Side-chain substitutions in a minibinder designed against an ArsR family transcriptional regulator

Target sequence: MRVKIMSEEATLKDVVDRLDQLIALWKLANQEIIEKAKNEIMKDPVSRKILELADGTREYTVLADEVAKATGKSTRTVKARISKLADKGVIRGLRKGGKVYYQPTSIFD

Starting sequence of the 80-residue binder: SEEEINRIAGRPDALDVLRAILIEQAGLPPELAGETVDQMRVVASYADGPPERFRVLRSSARLVLQLAREAREIRRRAAQ

This is the structural model for those sequences.
Amino acid sequence: MRVKIMSEEATLKDVVDRLDQLIALWKLANQEIIEKAKNEIMKDPVSRKILELADGTREYTVLADEVAKATGKSTRTVKARISKLADKGVIRGLRKGGKVYYQPTSIFD
Amino acid sequence: SEEEINRIAGRPDALDVLRAILIEQAGLPPELAGETVDQMRVVASYADGPPERFRVLRSSARLVLQLAREAREIRRRAAQ
Repeated sequence: MRVKIMSEEATLKDVVDRLDQLIALWKLANQEIIEKAKNEIMKDPVSRKILELADGTREYTVLADEVAKATGKSTRTVKARISKLADKGVIRGLRKGGKVYYQPTSIFD
Repeated sequence: SEEEINRIAGRPDALDVLRAILIEQAGLPPELAGETVDQMRVVASYADGPPERFRVLRSSARLVLQLAREAREIRRRAAQ
């Protein structure tokens, strides 16, 4: 016997599980475009290092400093690139305890 | 149907239409519907020209219409 509220939560979970499956297929159907985007981004050494280090464990200023050290670019240049990648939906910032941590979006993870 | 997929994908507001279908027909929370369409918008933004962009939008419409259809079936079975 199902309680109506539990049935509605269970059906939403089933719909979301199916959405996840369909998104995986959709990514395969668009694999060429996604790979082209990744390859274009990876041509830039600063962007490549950002994607390598932006794994959700580094706060914004720590990320920028480590990328700057690794690439020989100024922190200002690196921060501008982080902002550009975030604007293009390549990475996203998540606030944790008043600090911002970056990680790849689903498309680029 | 392929006709409905093409009609939606050819609209200038295709992604807004798909977001509405995800919310109203598939029953997704608005935040999740927005995140889903945001992924479609990102990939479409990397398309080279209108034919490639159209293919991205067609595949997106196919996904959304399929989910809406399956969500209705899931709800129908739960309601008996």

The site is largely helical. Binder helix 4 runs along the target from Thr11 to Ile33, past hydrophobic residues flanked by Arg18 and Lys36, while helix 3 meets target Trp26 and the loops bearing Gly89 and Ile107. All structures and effects on binding are computed, not measured. Each trial modifies the current lead, initially the starting design.

Trial 1 is Y46N+I74Y. Binder Tyr46 rests on target Ala37 and Phe108, and binder Ile74 on target Thr11, Asp14 and Val15. The predicted consequence for binding is impairment. The asparagine loses Phe108 and the new tyrosine loses Thr11, so poorer nonpolar coverage at either place could be responsible.

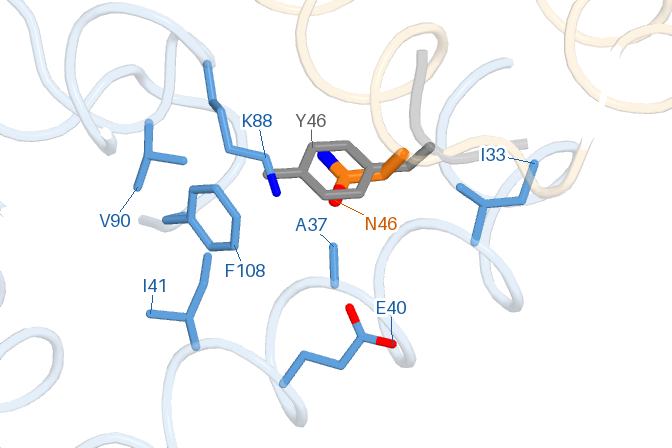
Y46N near target Ala37 and Phe108, with the old side chain gray, the new one orange and target residues blue. These views use one predicted model apiece and draw its polar contacts as dashes; only those that persist from model to model count as bonds in the text.

Trial 2, L32I+E52F, alters binder Leu32, which contacts target Val16 and Leu19, and Glu52, which lies against target Ile33 and pairs with Lys36. The modelled grip is about as tight as before. Both replacements only graze the target and the salt bridge disappears, suggesting that these contacts contribute little.

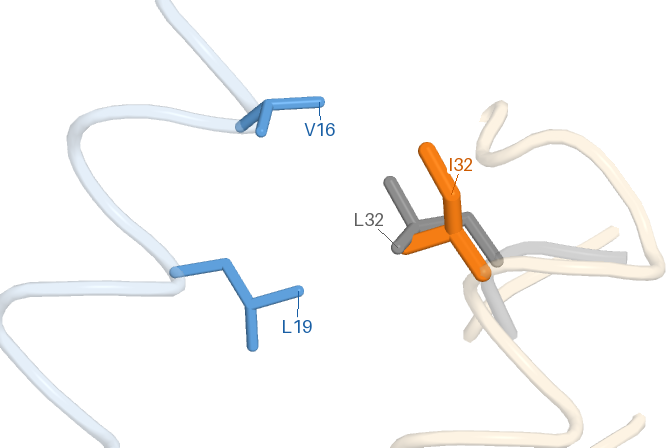
L32I beside target Val16 and Leu19.

Trial 3 is L63F+A78S. Binder Leu63 sits among target Leu22, Ile23 and Trp26, while Ala78 skims target Ser7 and Thr11. Predicted binding strength is about level with the current lead. The phenylalanine also reaches target Leu19 and the serine hydrogen-bonds to Thr11, without evident benefit.

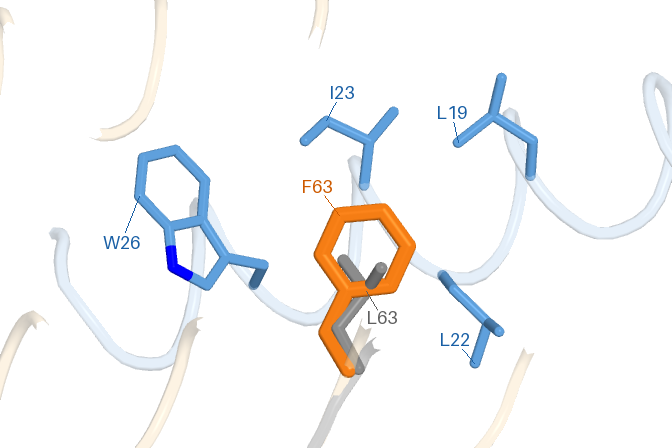
L63F among target Leu19, Leu22, Ile23 and Trp26.

Trial 4, T36I+L63M, changes the same leucine along with binder Thr36, which brushes target Leu19 and Ile23. The variant is a weaker binder in the model. The methionine keeps the leucine's partners and the isoleucine engages Leu19, but binder Leu32 loses target Val16. The branched isoleucine may disturb neighboring packing.

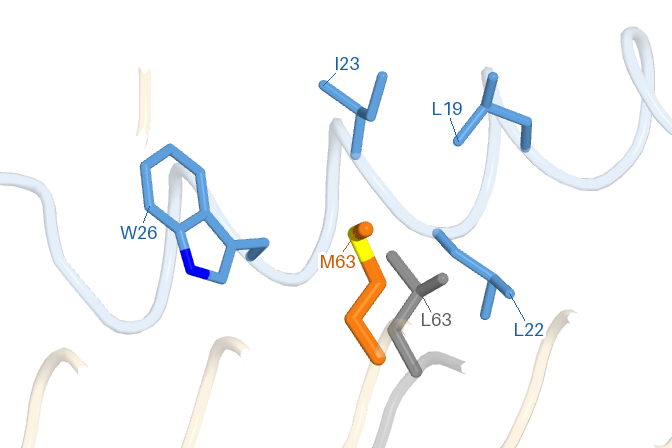
L63M among target Leu19, Leu22, Ile23 and Trp26.

Trial 5 is L28Y+E70R. Binder Leu28 lightly contacts the target between Leu12 and Leu19, and Glu70 forms a salt bridge with target Arg18. The pair is predicted to be detrimental. The tyrosine settles on Leu19, but nearby binder contacts with target Leu12 and Val16 vanish, and the new arginine faces Arg18. Both crowding and charge repulsion are plausible causes.

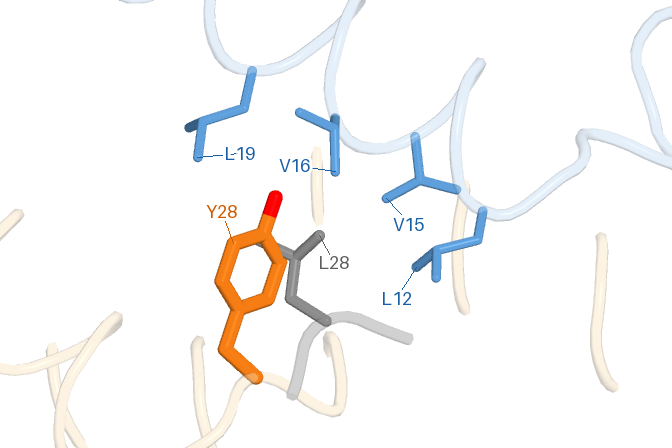
L28Y near target Leu12, Val15, Val16 and Leu19.

Trial 6, P29K+I74M, replaces binder Pro29, which touches target Leu12, and Ile74, which covers target Thr11, Asp14 and Val15. Essentially no net effect on binding is predicted. The lysine finds no lasting partner and the methionine loses Thr11, so these edge contacts appear dispensable.

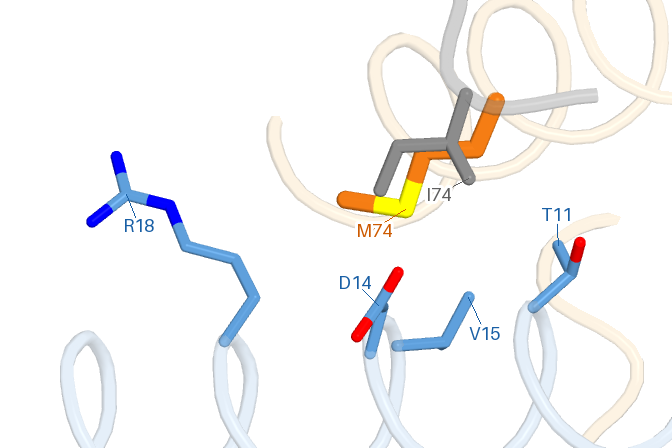
I74M beside target Thr11, Asp14 and Val15.

Trial 7 is V43Y+A71K. Binder Val43 nestles among target Trp26, Asn30, Ile33, Ile34 and Ile107, and Ala71 faces target Val15. The computed grip is looser than before. The tyrosine hydrogen-bonds to the Ile107 backbone but leaves Asn30 and Ile33, while the lysine stays on Val15. The ring may be too large for the pocket, or the charge may suit its nonpolar neighbor poorly.

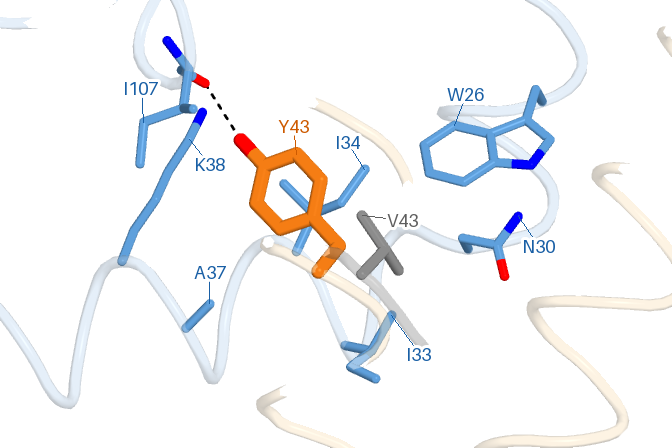
V43Y among target Trp26, Asn30, Ile33, Ile34, Ala37 and Ile107.

Trial 8, L67M+E70H, changes binder Leu67, which contacts target Val15, Arg18, Leu19 and Leu22, and Glu70, the partner of Arg18. Modelled binding strength roughly matches the current lead. The methionine preserves the leucine's contacts, and the histidine lies against Arg18 and hydrogen-bonds to it, apparently an adequate replacement for the salt bridge.

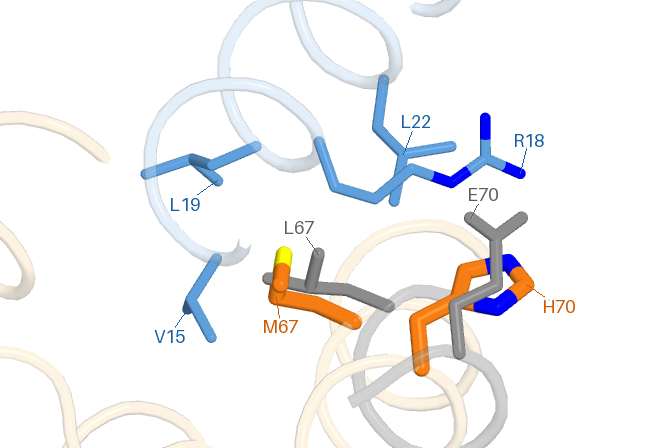
L67M+E70H beside target Val15, Arg18, Leu19 and Leu22.

Trial 9, E70S+A71I, alters the adjacent binder residues facing target Arg18 and Val15. The variant is predicted to be a weaker binder. The serine hydrogen-bonds to Arg18 but, unlike glutamate or histidine, does not lie along it. The isoleucine retains Val15, although its bulk may be unwelcome, as may that of the earlier lysine.

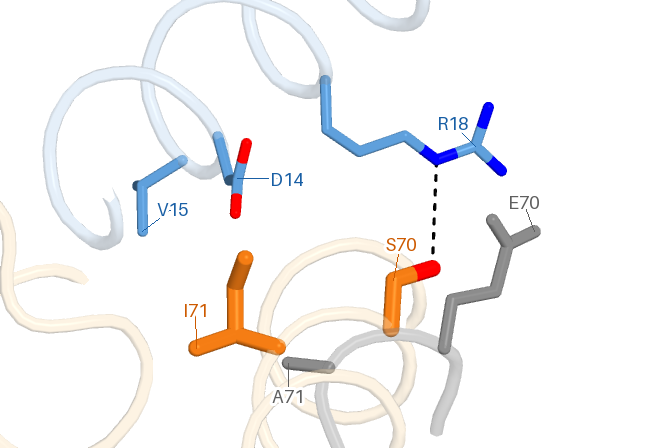
E70S+A71I beside target Asp14, Val15 and Arg18.

Trial 10 is Q39L+M40F. Binder Gln39 touches target Ile107, and Met40 touches target Trp26. The pair is predicted to be beneficial and becomes the current lead. Both new side chains meet Trp26, and the leucine also contacts target Lys27. Helix 3 gives up target Phe108 but gains polar links: binder Asp38 and the Gly34 backbone engage target Arg92, and binder Val42 forms a backbone hydrogen bond with target Lys88. Better nonpolar coverage of the tryptophan may reseat the helix.

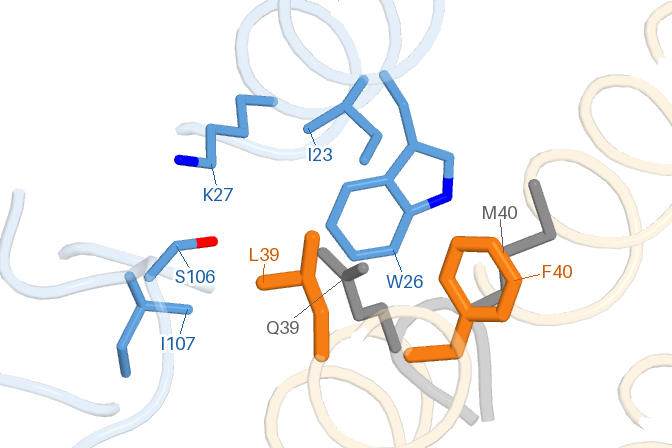
Q39L+M40F near target Trp26, Lys27 and Ile107.

Trial 11 is V42A+F54R. Besides bonding to target Lys88, binder Val42 contacts target Gly89, Val90 and Ile107, whereas Phe54 has no persistent target partner. Enhanced binding is predicted, and both substitutions are carried forward. The alanine keeps all but Ile107, which binder Val43 now contacts. Binder Glu31 pairs with target Arg92, and Ser45 hydrogen-bonds to the Lys88 backbone. A smaller side chain may let the helix approach more closely, though an indirect effect of the arginine, which stays off the interface, cannot be excluded.

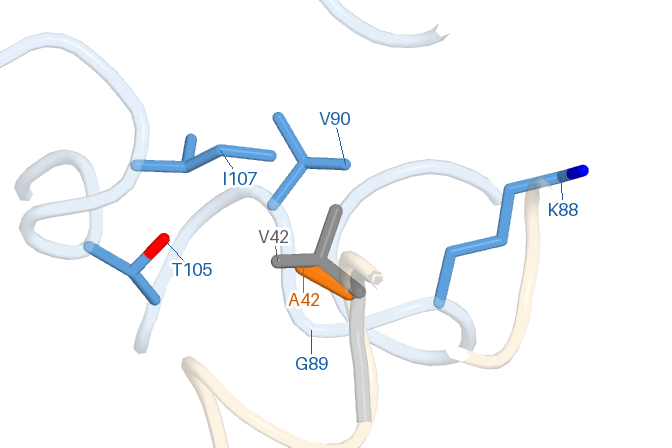
V42A beside target Lys88, Gly89, Val90 and Ile107.

Trial 12 is L39M+L67F. Binder Leu39 now spans target Trp26, Lys27 and Ile107, and Leu67 contacts target Val15, Arg18, Leu19 and Leu22. The predicted grip is hardly tighter or looser than before. The methionine keeps Trp26 and reaches target Ile23, while the phenylalanine loses only Arg18. Both positions seem to accept different hydrophobic shapes.

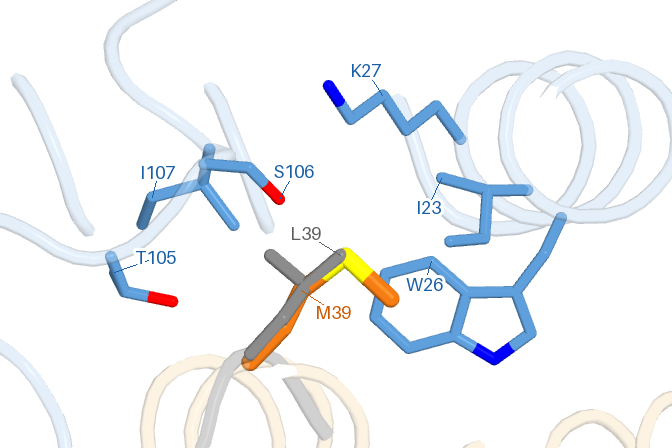
L39M near target Ile23, Trp26, Lys27 and Thr105.

Trial 13, E35V+D38N, replaces binder Glu35, which leans on target Arg92, and Asp38, which forms a salt bridge with it. Computed binding strength falls below that of the current lead. Both positions largely disengage, and binder Glu31 and Gly34 also lose Arg92. The acidic cluster probably anchors this arginine.

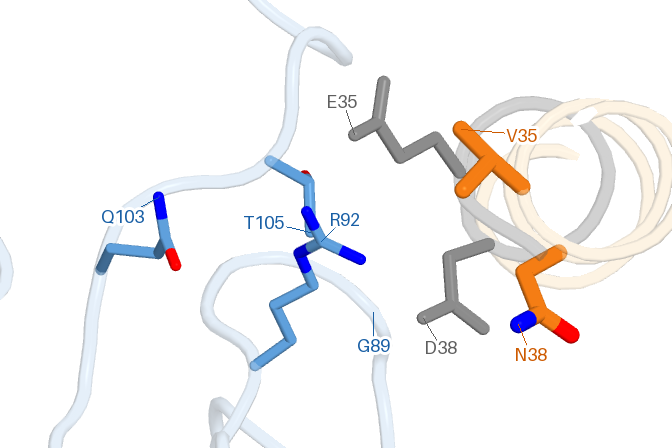
E35V+D38N near target Gly89 and Arg92.

Trial 14 is A47P+L67I. Binder Ala47 grazes target Ile33 and Lys36, and Leu67 occupies the patch around target Leu19. The variant is predicted to bind about equally well. The proline makes no stable contact, and the isoleucine retains the leucine's partners, again suggesting that hydrophobic character matters more than shape at binder position 67.

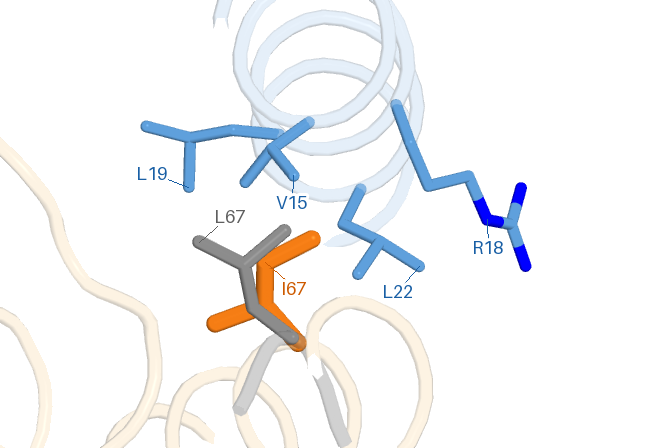
L67I among target Val15, Arg18, Leu19 and Leu22.

Trial 15, L63A+A78S, alters binder Leu63, against target Leu22, Ile23 and Trp26, and Ala78, at the fringe near target Thr11. The pair is predicted to be roughly neutral. The serine remains peripheral and the alanine only skims Leu22, but binder Leu39 and Phe40 take up contact with Ile23, which may compensate.

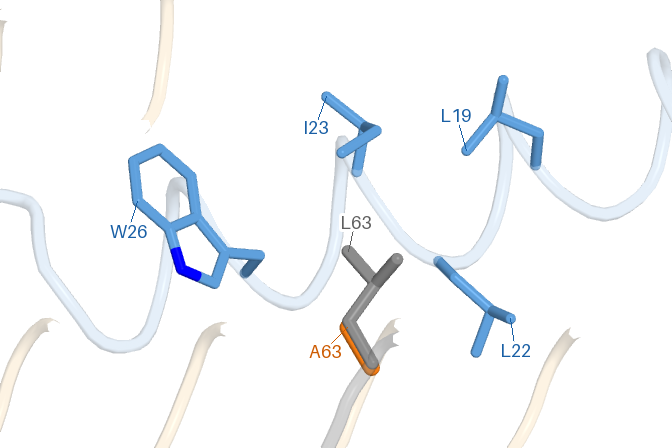
L63A near target Leu22, Ile23 and Trp26.

Trial 16 is F40L+R75M. Binder Phe40 rests on target Trp26, and Arg75 on target Thr11. No clear net effect follows for predicted binding. The leucine keeps Trp26, while the methionine mostly withdraws from Thr11. An aromatic ring thus appears unnecessary at binder position 40.

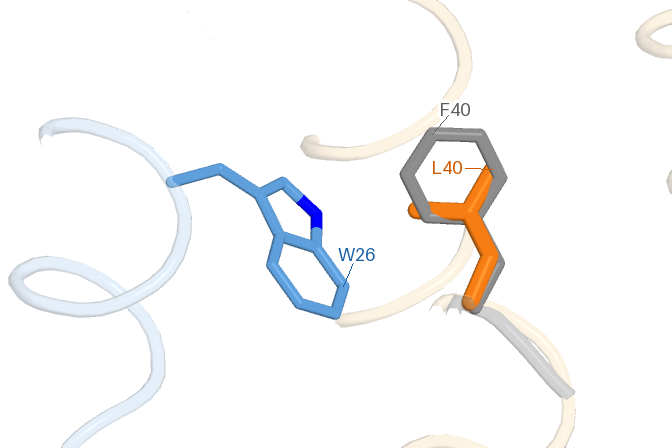
F40L beside target Trp26.

Trial 17 is G34L+A42L. The backbone of binder Gly34 bonds to target Arg92, and that of Ala42 to target Lys88, beside Gly89 and Val90. The modelled grip is looser than before. Both hydrogen bonds disappear, although the leucine at position 42 touches Lys88, Val90 and target Ile107. Added bulk at either position probably holds the helix away from the target.

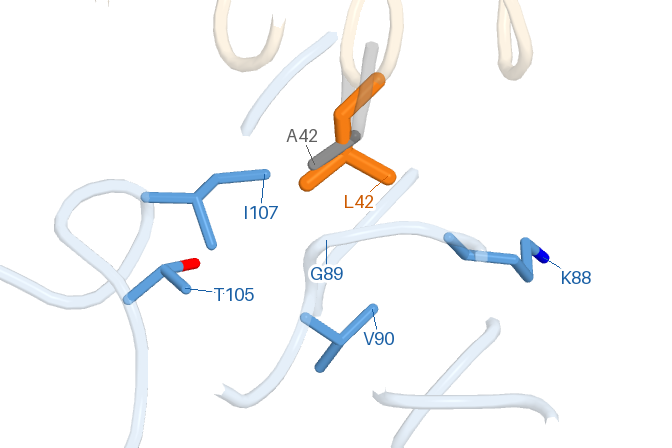
A42L beside target Lys88, Gly89, Val90 and Ile107.

Trial 18 is D38L+S45F. Binder Asp38 pairs with target Arg92, and Ser45 hydrogen-bonds to the backbone of target Lys88. Predicted binding strength is lower than for the current lead. The leucine meets target Gly89 and the phenylalanine Lys88, but both polar links are lost, as are the backbone bonds from binder Gly34 and Ala42. Nonpolar contact seems a poor exchange here, even though binder Glu35 now pairs with Arg92.

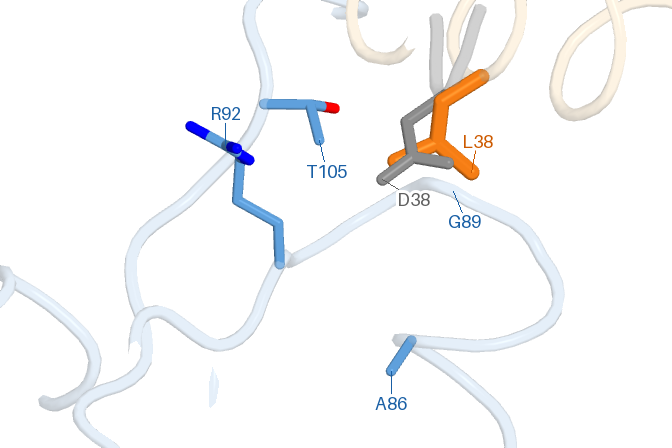
D38L near target Gly89 and Arg92.

Trial 19 is L39D+A47K. Binder Leu39 contacts target Trp26, Lys27 and Ile107, and Ala47 lies at the margin near target Ile33 and Lys36. The variant is predicted to be a far weaker binder. The aspartate hydrogen-bonds to target Ser106 but abandons Trp26 and Lys27, and the lysine has no lasting partner. Since position 47 tolerated proline, the likelier cause is a charge replacing hydrophobic packing at position 39, though this is not isolated.

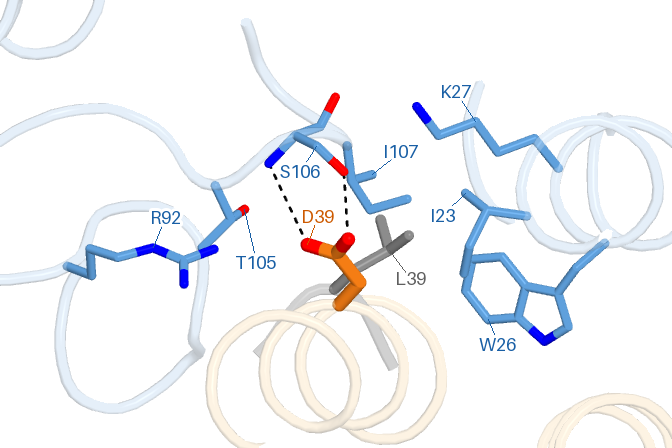
L39D near target Trp26, Lys27, Ser106 and Ile107.

The best design carries Q39L+M40F+V42A+F54R. It is predicted to bind far better than the starting design, with a confidently modelled interface.

Final sequence: SEEEINRIAGRPDALDVLRAILIEQAGLPPELAGETVDLFRAVASYADGPPERRRVLRSSARLVLQLAREAREIRRRAAQ

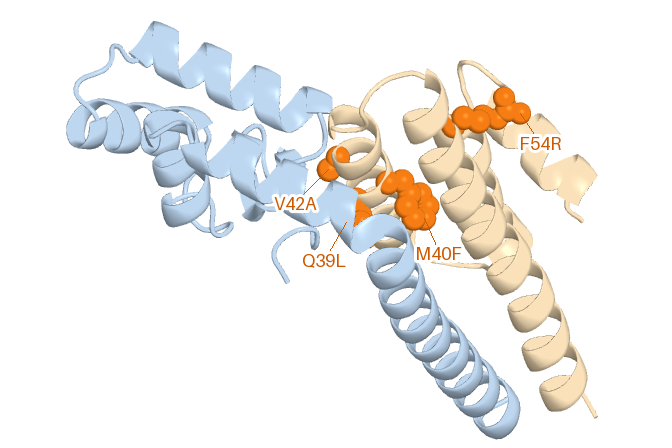
The final complex, with the target pale blue, the binder pale orange and side chains that differ from the start as orange spheres.

Because substitutions came in pairs, the preferences of single positions remain inferences. The predictions favor hydrophobic side chains around target Trp26: leucine or methionine at binder position 39, phenylalanine or leucine at 40, and a compact valine at 43. They also favor close approach of helix 3 to target Lys88 and Arg92, with glycine at binder position 34, alanine at 42, serine at 45 and acidic residues at 31, 35 and 38.

Helix 4 appears more permissive. Binder position 67 accepts varied hydrophobic residues, 63 tolerates phenylalanine or alanine, and 70 suits glutamate or histidine opposite target Arg18. The predictions argue against a charge at position 39, bulk at 34, 42, 43 or 71, a positive residue facing Arg18, and trading the polar links to Lys88 and Arg92 for nonpolar contact.